The binder covers a largely helical surface of an HTH tetR-type domain-containing protein, where aromatic and aliphatic side chains lie between a proline-containing loop and a rim of charged residues.

The target sequence is: MSSTRIRALEAAIDLIGTEGIRALTHGRVDAAADLPPGSTSNHFRTRAALLSGVIDWIAESERGEGGFPSLPSTEAALTEMLIHVMELESGPRAARTRARYALFLEAVDDEAVTPLRRQRRVFEEWVRSLLGTIAGPDAADRAPMLMAACDGLLLHRITVDPDAPVEASITLAVAVAVHGPAT

The starting design, a 67-residue minibinder, is: SEEEEIDALTDKLIAENPELVKRYATRQQVRDIVKQTKGFGLSDEEIKEVLEFALNMFDDLYGPLYD

The two are predicted to dock like this:
Amino acid sequence: MSSTRIRALEAAIDLIGTEGIRALTHGRVDAAADLPPGSTSNHFRTRAALLSGVIDWIAESERGEGGFPSLPSTEAALTEMLIHVMELESGPRAARTRARYALFLEAVDDEAVTPLRRQRRVFEEWVRSLLGTIAGPDAADRAPMLMAACDGLLLHRITVDPDAPVEASITLAVAVAVHGPAT
Amino acid sequence: SEEEEIDALTDKLIAENPELVKRYATRQQVRDIVKQTKGFGLSDEEIKEVLEFALNMFDDLYGPLYD
Repeated sequence: MSSTRIRALEAAIDLIGTEGIRALTHGRVDAAADLPPGSTSNHFRTRAALLSGVIDWIAESERGEGGFPSLPSTEAALTEMLIHVMELESGPRAARTRARYALFLEAVDDEAVTPLRRQRRVFEEWVRSLLGTIAGPDAADRAPMLMAACDGLLLHRITVDPDAPVEASITLAVAVAVHGPAT
Repeated sequence: SEEEEIDALTDKLIAENPELVKRYATRQQVRDIVKQTKGFGLSDEEIKEVLEFALNMFDDLYGPLYD
């Protein structure tokens, strides 16, 4: 694989990671990689080809090493995943999180927000499945409480206190979801 | 049997998206999700959507680690 092609792919990954997938254009990749205009289009004729190339390169780069994170199957693993989600969604992606809540609250066109509502329902079903596997059906039924706690923390961090603790809050919320109320 | 139906759906969904078990999950972990979501009354298509969400979530969270 050519040095120019690899430089374009690495610049594209960085651009997606810092500014999101919508920032990915051939011209911006050329600029970020310090390549002559047109260099990226010589290797990836369309945006779809560029995206496919990025996906393939990520997969190729990872094949040499084990030790990848896997789907959570324990309380601790679920806690760590949700901490990571909260830090990402209330830190580097805070603008996207604000936009999502603004769209839900303004709900002027229910058809416009239907995909967001469906995505949230699917996410909740996934969390239900994880809790059910970890601690059985009573824990699965507490998935809505856990999702609400996550949403509350996100909203608090993007509106009131960007430094509000994540680890302690998520650890407590997951523990309550898994174990239920103290007796 | 119910367990055979869970196994058949698990194997079908893995065959449709092999990257899930190559990168993010064991077959048993996928089977656990299928078993739980079938128990919730989700359709095969809804269960597929849950698994696709899980894959996309992991790509978003851990994609740089899999680079």

All structures here are predicted, and the changes in binding are computed from them rather than measured. Mutations are always in the binder, and the partners they touch belong to the target. Each mutant is built on the running best, initially the starting design.

Q36V+F40V+V50K alters the binder's third and fourth helices. Q36 rests against target S129 and G132, F40 against R128, S129 and A140, and V50 against W126. For this mutant, predicted binding to the target is far lower. No reliable pose emerges, though a lysine may be costly to bury beside W126.

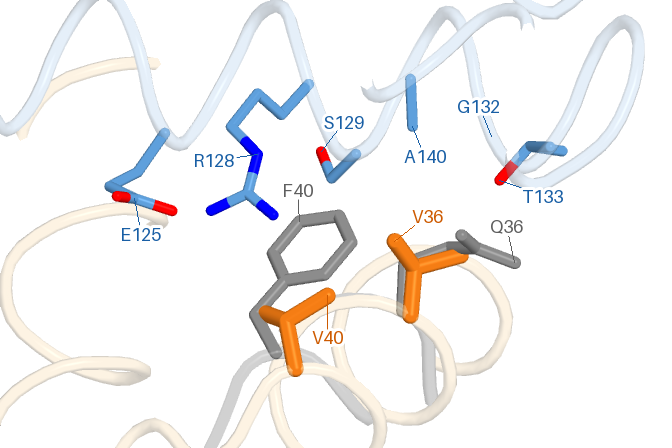
F40V and Q36V laid onto the earlier pose near target R128, S129 and G132, with old side chains gray, new ones orange and target residues blue. Here and below, any dashes link polar atoms that lie close in one sampled model; the discussion ignores those that don't recur across predictions.

D32K+L65K replaces an aspartate that touches target T133 and a loop leucine with no steady partner. The binder is expected to end up binding much worse. Its placement is uncertain, so contacts cannot show which lysine is responsible.

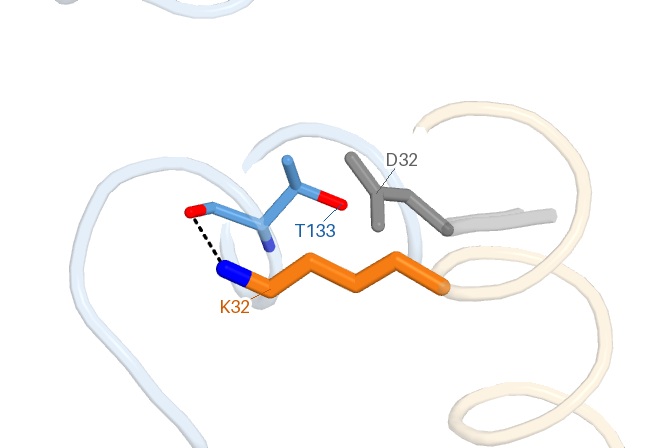
D32K beside target T133.

A54M+F58M changes the fourth helix, where A54 meets target W126 and F58 spans P69 through P72, M81 and W126. With these mutations, the modelled binder binds more loosely. M54 still meets W126, while M58 gains a backbone hydrogen bond to G67 but leaves P69, S70 and M81. Crowding at position 54 could contribute, but the two effects are not separated.

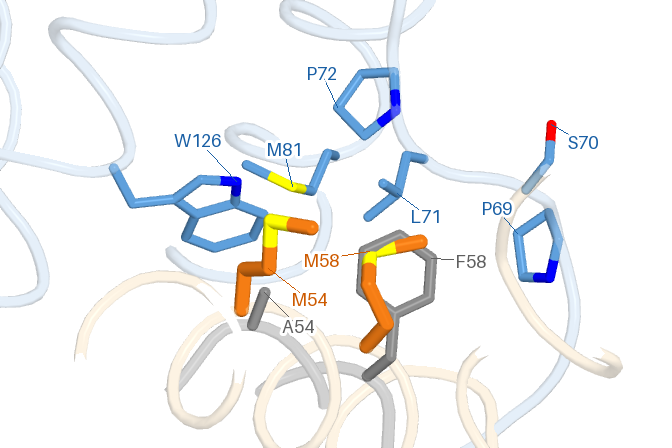
F58M and A54M with target P69, L71, M81 and W126.

F53Q+G63F replaces a ring lying among target Q119, V122, F123 and W126, and a loop glycine without steady contact. After these mutations, the binder is predicted to hold on far more loosely than the running best does. There is no dependable pose, but a polar amide is probably a poor substitute on this mostly nonpolar patch.

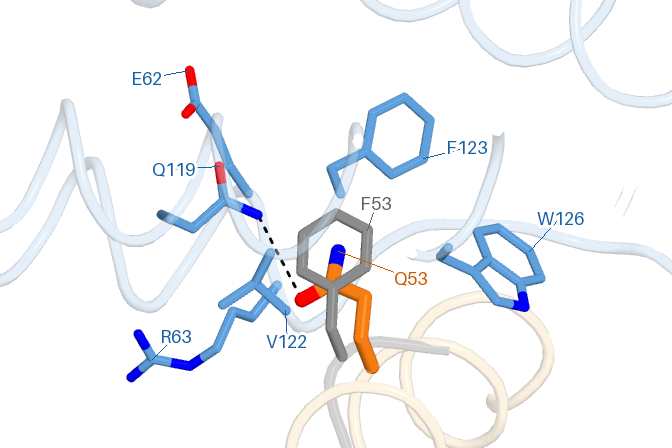
F53Q with target Q119, V122, F123 and W126.

Q36N+F40M returns to the third-helix pair that covers target R128, S129, G132 and A140. This variant is predicted to bind more avidly than the running best, and takes its place. N36 hydrogen bonds to T133 and the backbone of S129, and M40 lies against E125 and R128. The pose shifts, bringing binder R23 onto target F68 and giving binder Q29 new contacts with S70 and L71. The shorter amide seems well matched to its small polar partners, although methionine may share the credit.

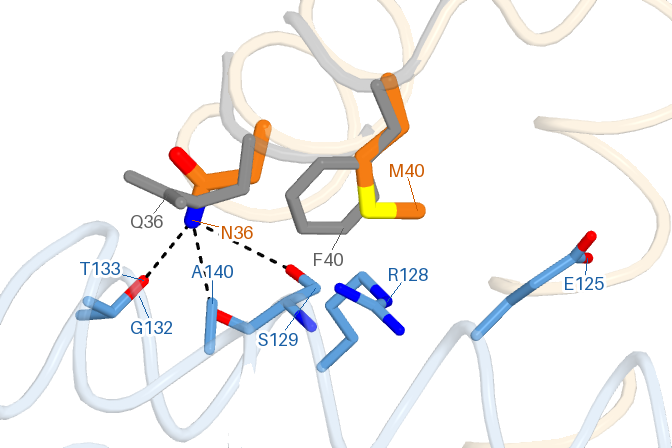
F40M and Q36N with target E125, R128, S129 and T133.

K22A+Q29N+F58M spans three helices. K22 has no steady partner, Q29 hydrogen bonds to target S70 and the L71 backbone, and F58 bridges that loop to M81 and W126. For this combination, computed binding is higher, and all three mutations are carried forward. N29 touches L71 without the hydrogen bonds, and M58 lies along P69, S70 and L71. The pose shifts again, parting binder A54 from L71 and binder M57 from M81 and V85. These losses do not explain the gain, and the effect of F58M may depend on its companions.

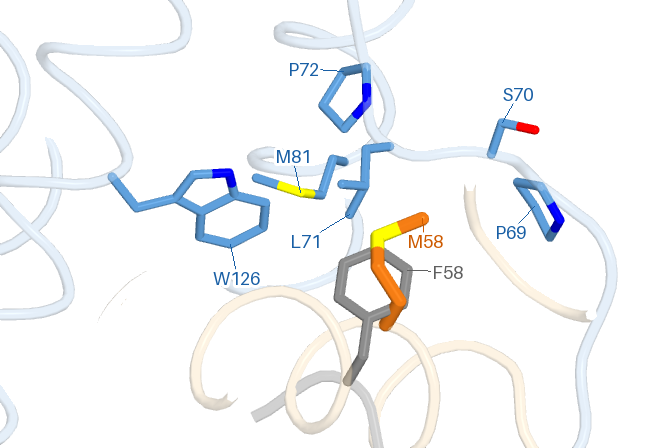
F58M with target P69 through P72, M81 and W126.

Y24D+D60S changes a second-helix tyrosine whose backbone pairs with that of target L71, and a fourth-helix aspartate that forms a salt bridge with R93 near the like-charged E89. The binder ends up with much worse predicted binding. D24 has no lasting contact, its neighbour A25 leaves L71, and S60 hydrogen bonds to R93. Losing the backbone pairing, the charge pairing or both plausibly accounts for the drop.

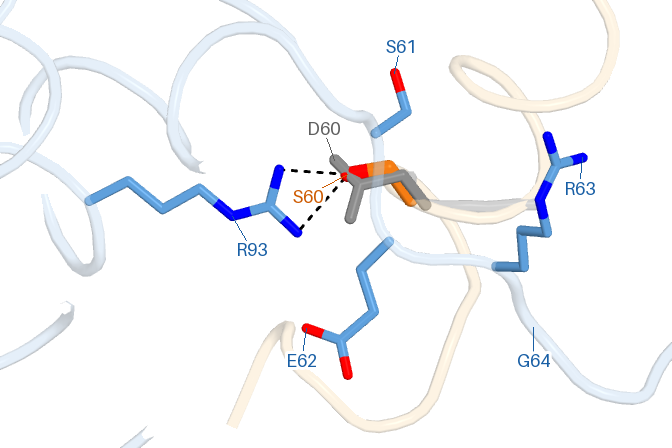
D60S with target R93 and S61 through G64.

In M40L+N56D+P64D, only the methionine starts with steady partners, target R128 and S129. On this binder, the mutations are computed to loosen binding. L40 retains only R128, and neither aspartate engages the target. Branched leucine may fit less well than flexible methionine, or the added negative charge may be unfavorable.

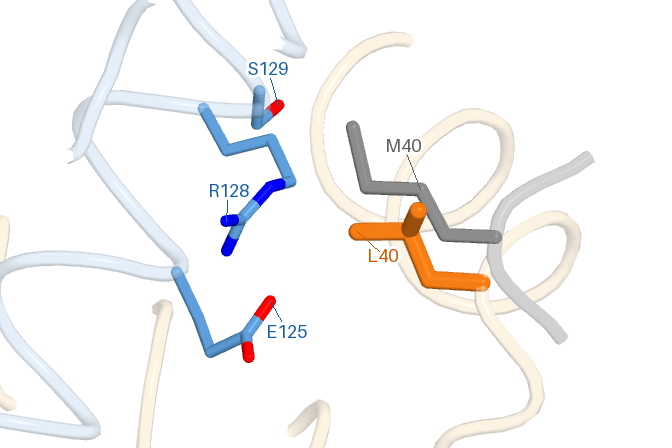
M40L with target E125, R128 and S129.

A25V+F53V replaces a loop alanine against target L71 and the ring beside V122, F123 and W126. Afterward, the binder is expected to hold the target far more loosely than the running best does. The complex cannot be placed with confidence. Valine is nonpolar but may be too short to stand in for the ring, and it could also crowd position 25.

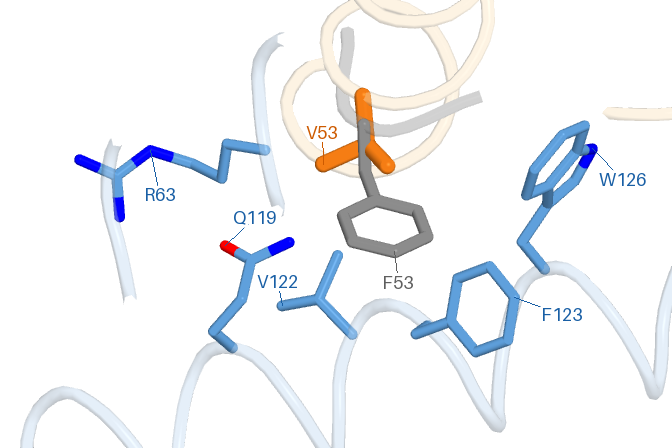
F53V with target Q119, V122, F123 and W126.

E49W+F53E+N56Y runs along the fourth helix. E49 forms a salt bridge with target R118 and touches V122, F53 occupies its nonpolar patch, and N56 has no regular partner. The variant is predicted to bind far less avidly than the running best. No trustworthy pose results, but removing a salt bridge while putting a charge against nonpolar side chains is presumably costly.

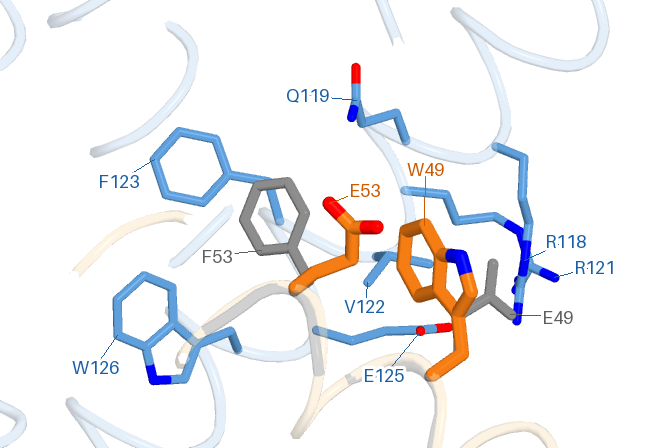
F53E and E49W laid onto the earlier pose near target R118, V122, F123 and W126.

E49F+N56M+P64K changes the same partner of target R118, along with two residues lacking steady contacts. For this mutant, modelled binding is lower. F49 only grazes V122, and M56 and K64 find no partner, so the ring apparently offers little in exchange for the salt bridge.

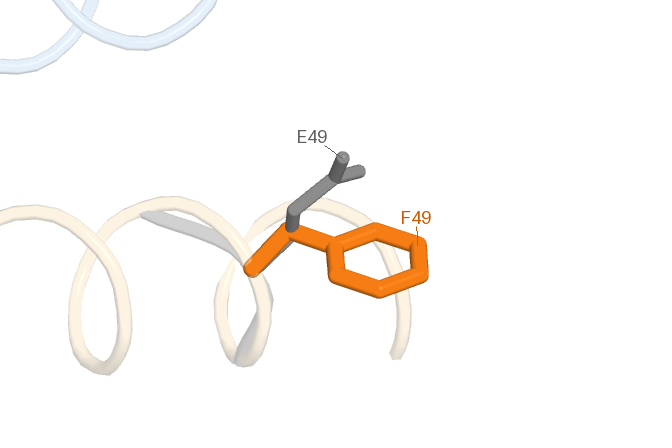
E49F, with the old binder laid onto the new pose and no target residue close enough to draw.

N29R+I33V+M57F alters N29 against target L71, third-helix I33 against W126, and fourth-helix M57 against F123 and W126. Here the binder is predicted to end up binding much worse. R29 keeps L71 and F57 adds M81 and V85, but V33 loses W126, and binder N36 loses a hydrogen bond to S129. The cost may lie in the third-helix mutations.

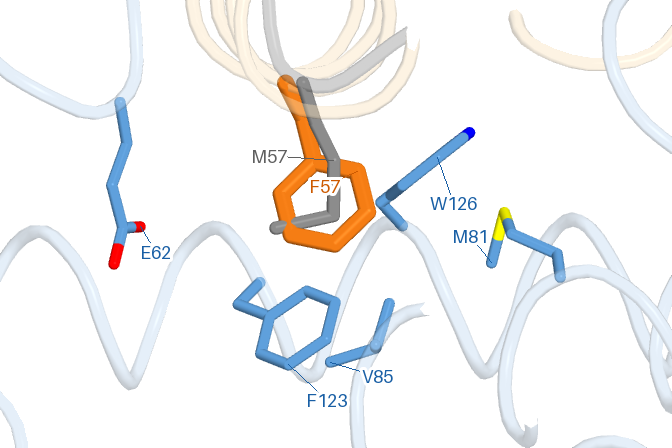
M57F with target M81, V85, F123 and W126.

M57F+D59E+L61A again replaces the methionine on target F123 and W126. D59 has no steady contact, while L61 touches H84 and V85 and hydrogen bonds to H84 through its backbone. With this set, the modelled binder binds more tightly and becomes the running best. F57 reaches M81, V85, F123 and W126, A61 keeps only the hydrogen bond, and E59 stays unengaged. The ring plausibly fills this hydrophobic site better, perhaps with alanine making room, though no mutant tests it alone.

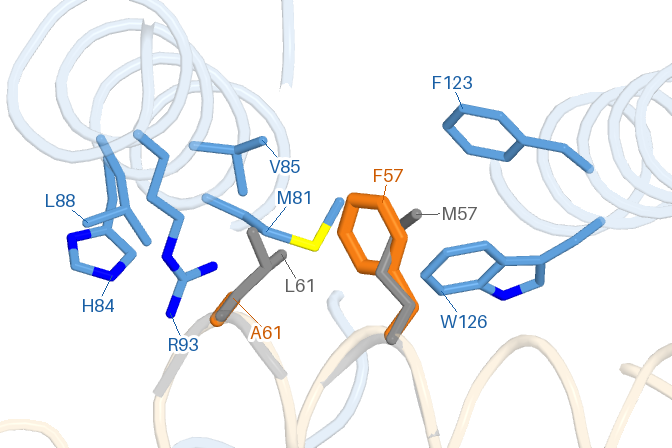
M57F and L61A, with the old binder laid onto the new pose, near target M81, H84, V85, F123 and W126.

L42G+F53Y+A54G changes a loop leucine on target E125, the ring on Q119, V122, F123 and W126, and an alanine now touching both L71 and W126. After these mutations, the predicted hold is far looser than that of the running best. G42 loses E125, Y53 loses Q119, and G54 merely brushes its partners. The glycines remove packing and may loosen the fold, so tyrosine cannot be singled out.

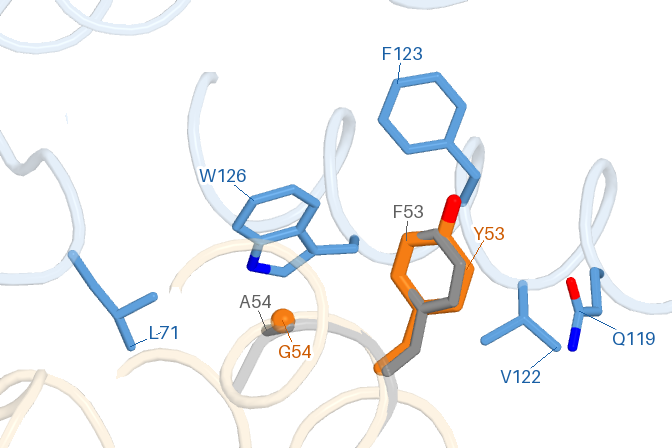
F53Y and A54G with target L71, Q119, V122, F123 and W126.

I33V+L51V+A54G shortens I33, now in light contact with target L71, W126 and S129, together with the unengaged L51 and the alanine on L71 and W126. This variant is expected to bind less avidly than the running best. V33 leaves W126, G54 makes only faint contact, and binder N36 loses a hydrogen bond to S129. Thinner packing around W126 is a plausible cause.

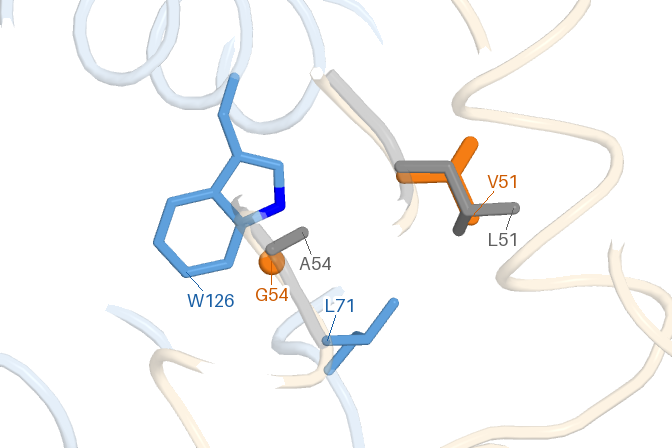
A54G and L51V with target L71 and W126.

The overall best carries K22A+Q29N+Q36N+F40M+M57F+F58M+D59E+L61A. It is predicted to bind far better than the starting design, through a confidently modelled interface.

Its sequence is: SEEEEIDALTDKLIAENPELVARYATRQNVRDIVKNTKGMGLSDEEIKEVLEFALNFMEDAYGPLYD

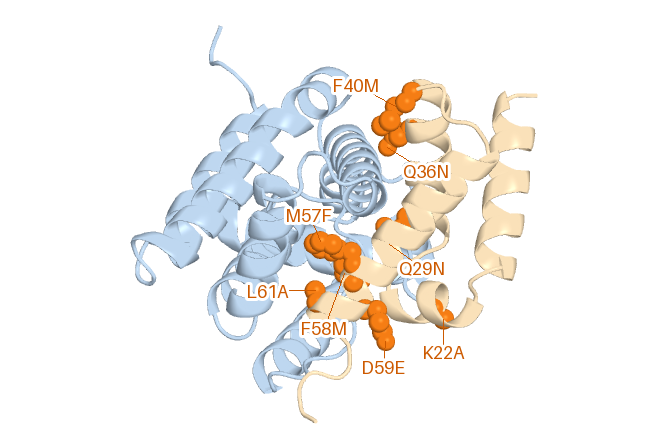
The whole final complex, with the target pale blue, the binder pale orange and side chains that differ from the start as orange spheres.

The predictions favor a nonpolar face on the binder's fourth helix, centered on target W126: valine at 50, phenylalanine at 53, alanine at 54, and phenylalanine at 57 combined with alanine at 61. Binder Y24, A25, N29 and M58 hold the target loop around L71, with Y24 pairing backbone to backbone. At the rim, the favored design has a short amide at 36 for target S129 and T133, methionine at 40, leucine at 42, and acids at 49 and 60, the first facing target R118 and the second R93 and R96.

Because every mutant combines mutations, these preferences remain inferences. With that caution, the predictions argue against replacing binder F53, putting charge into the nonpolar face, trimming binder I33 or A54, or giving up the salt bridges or the backbone bond to target L71.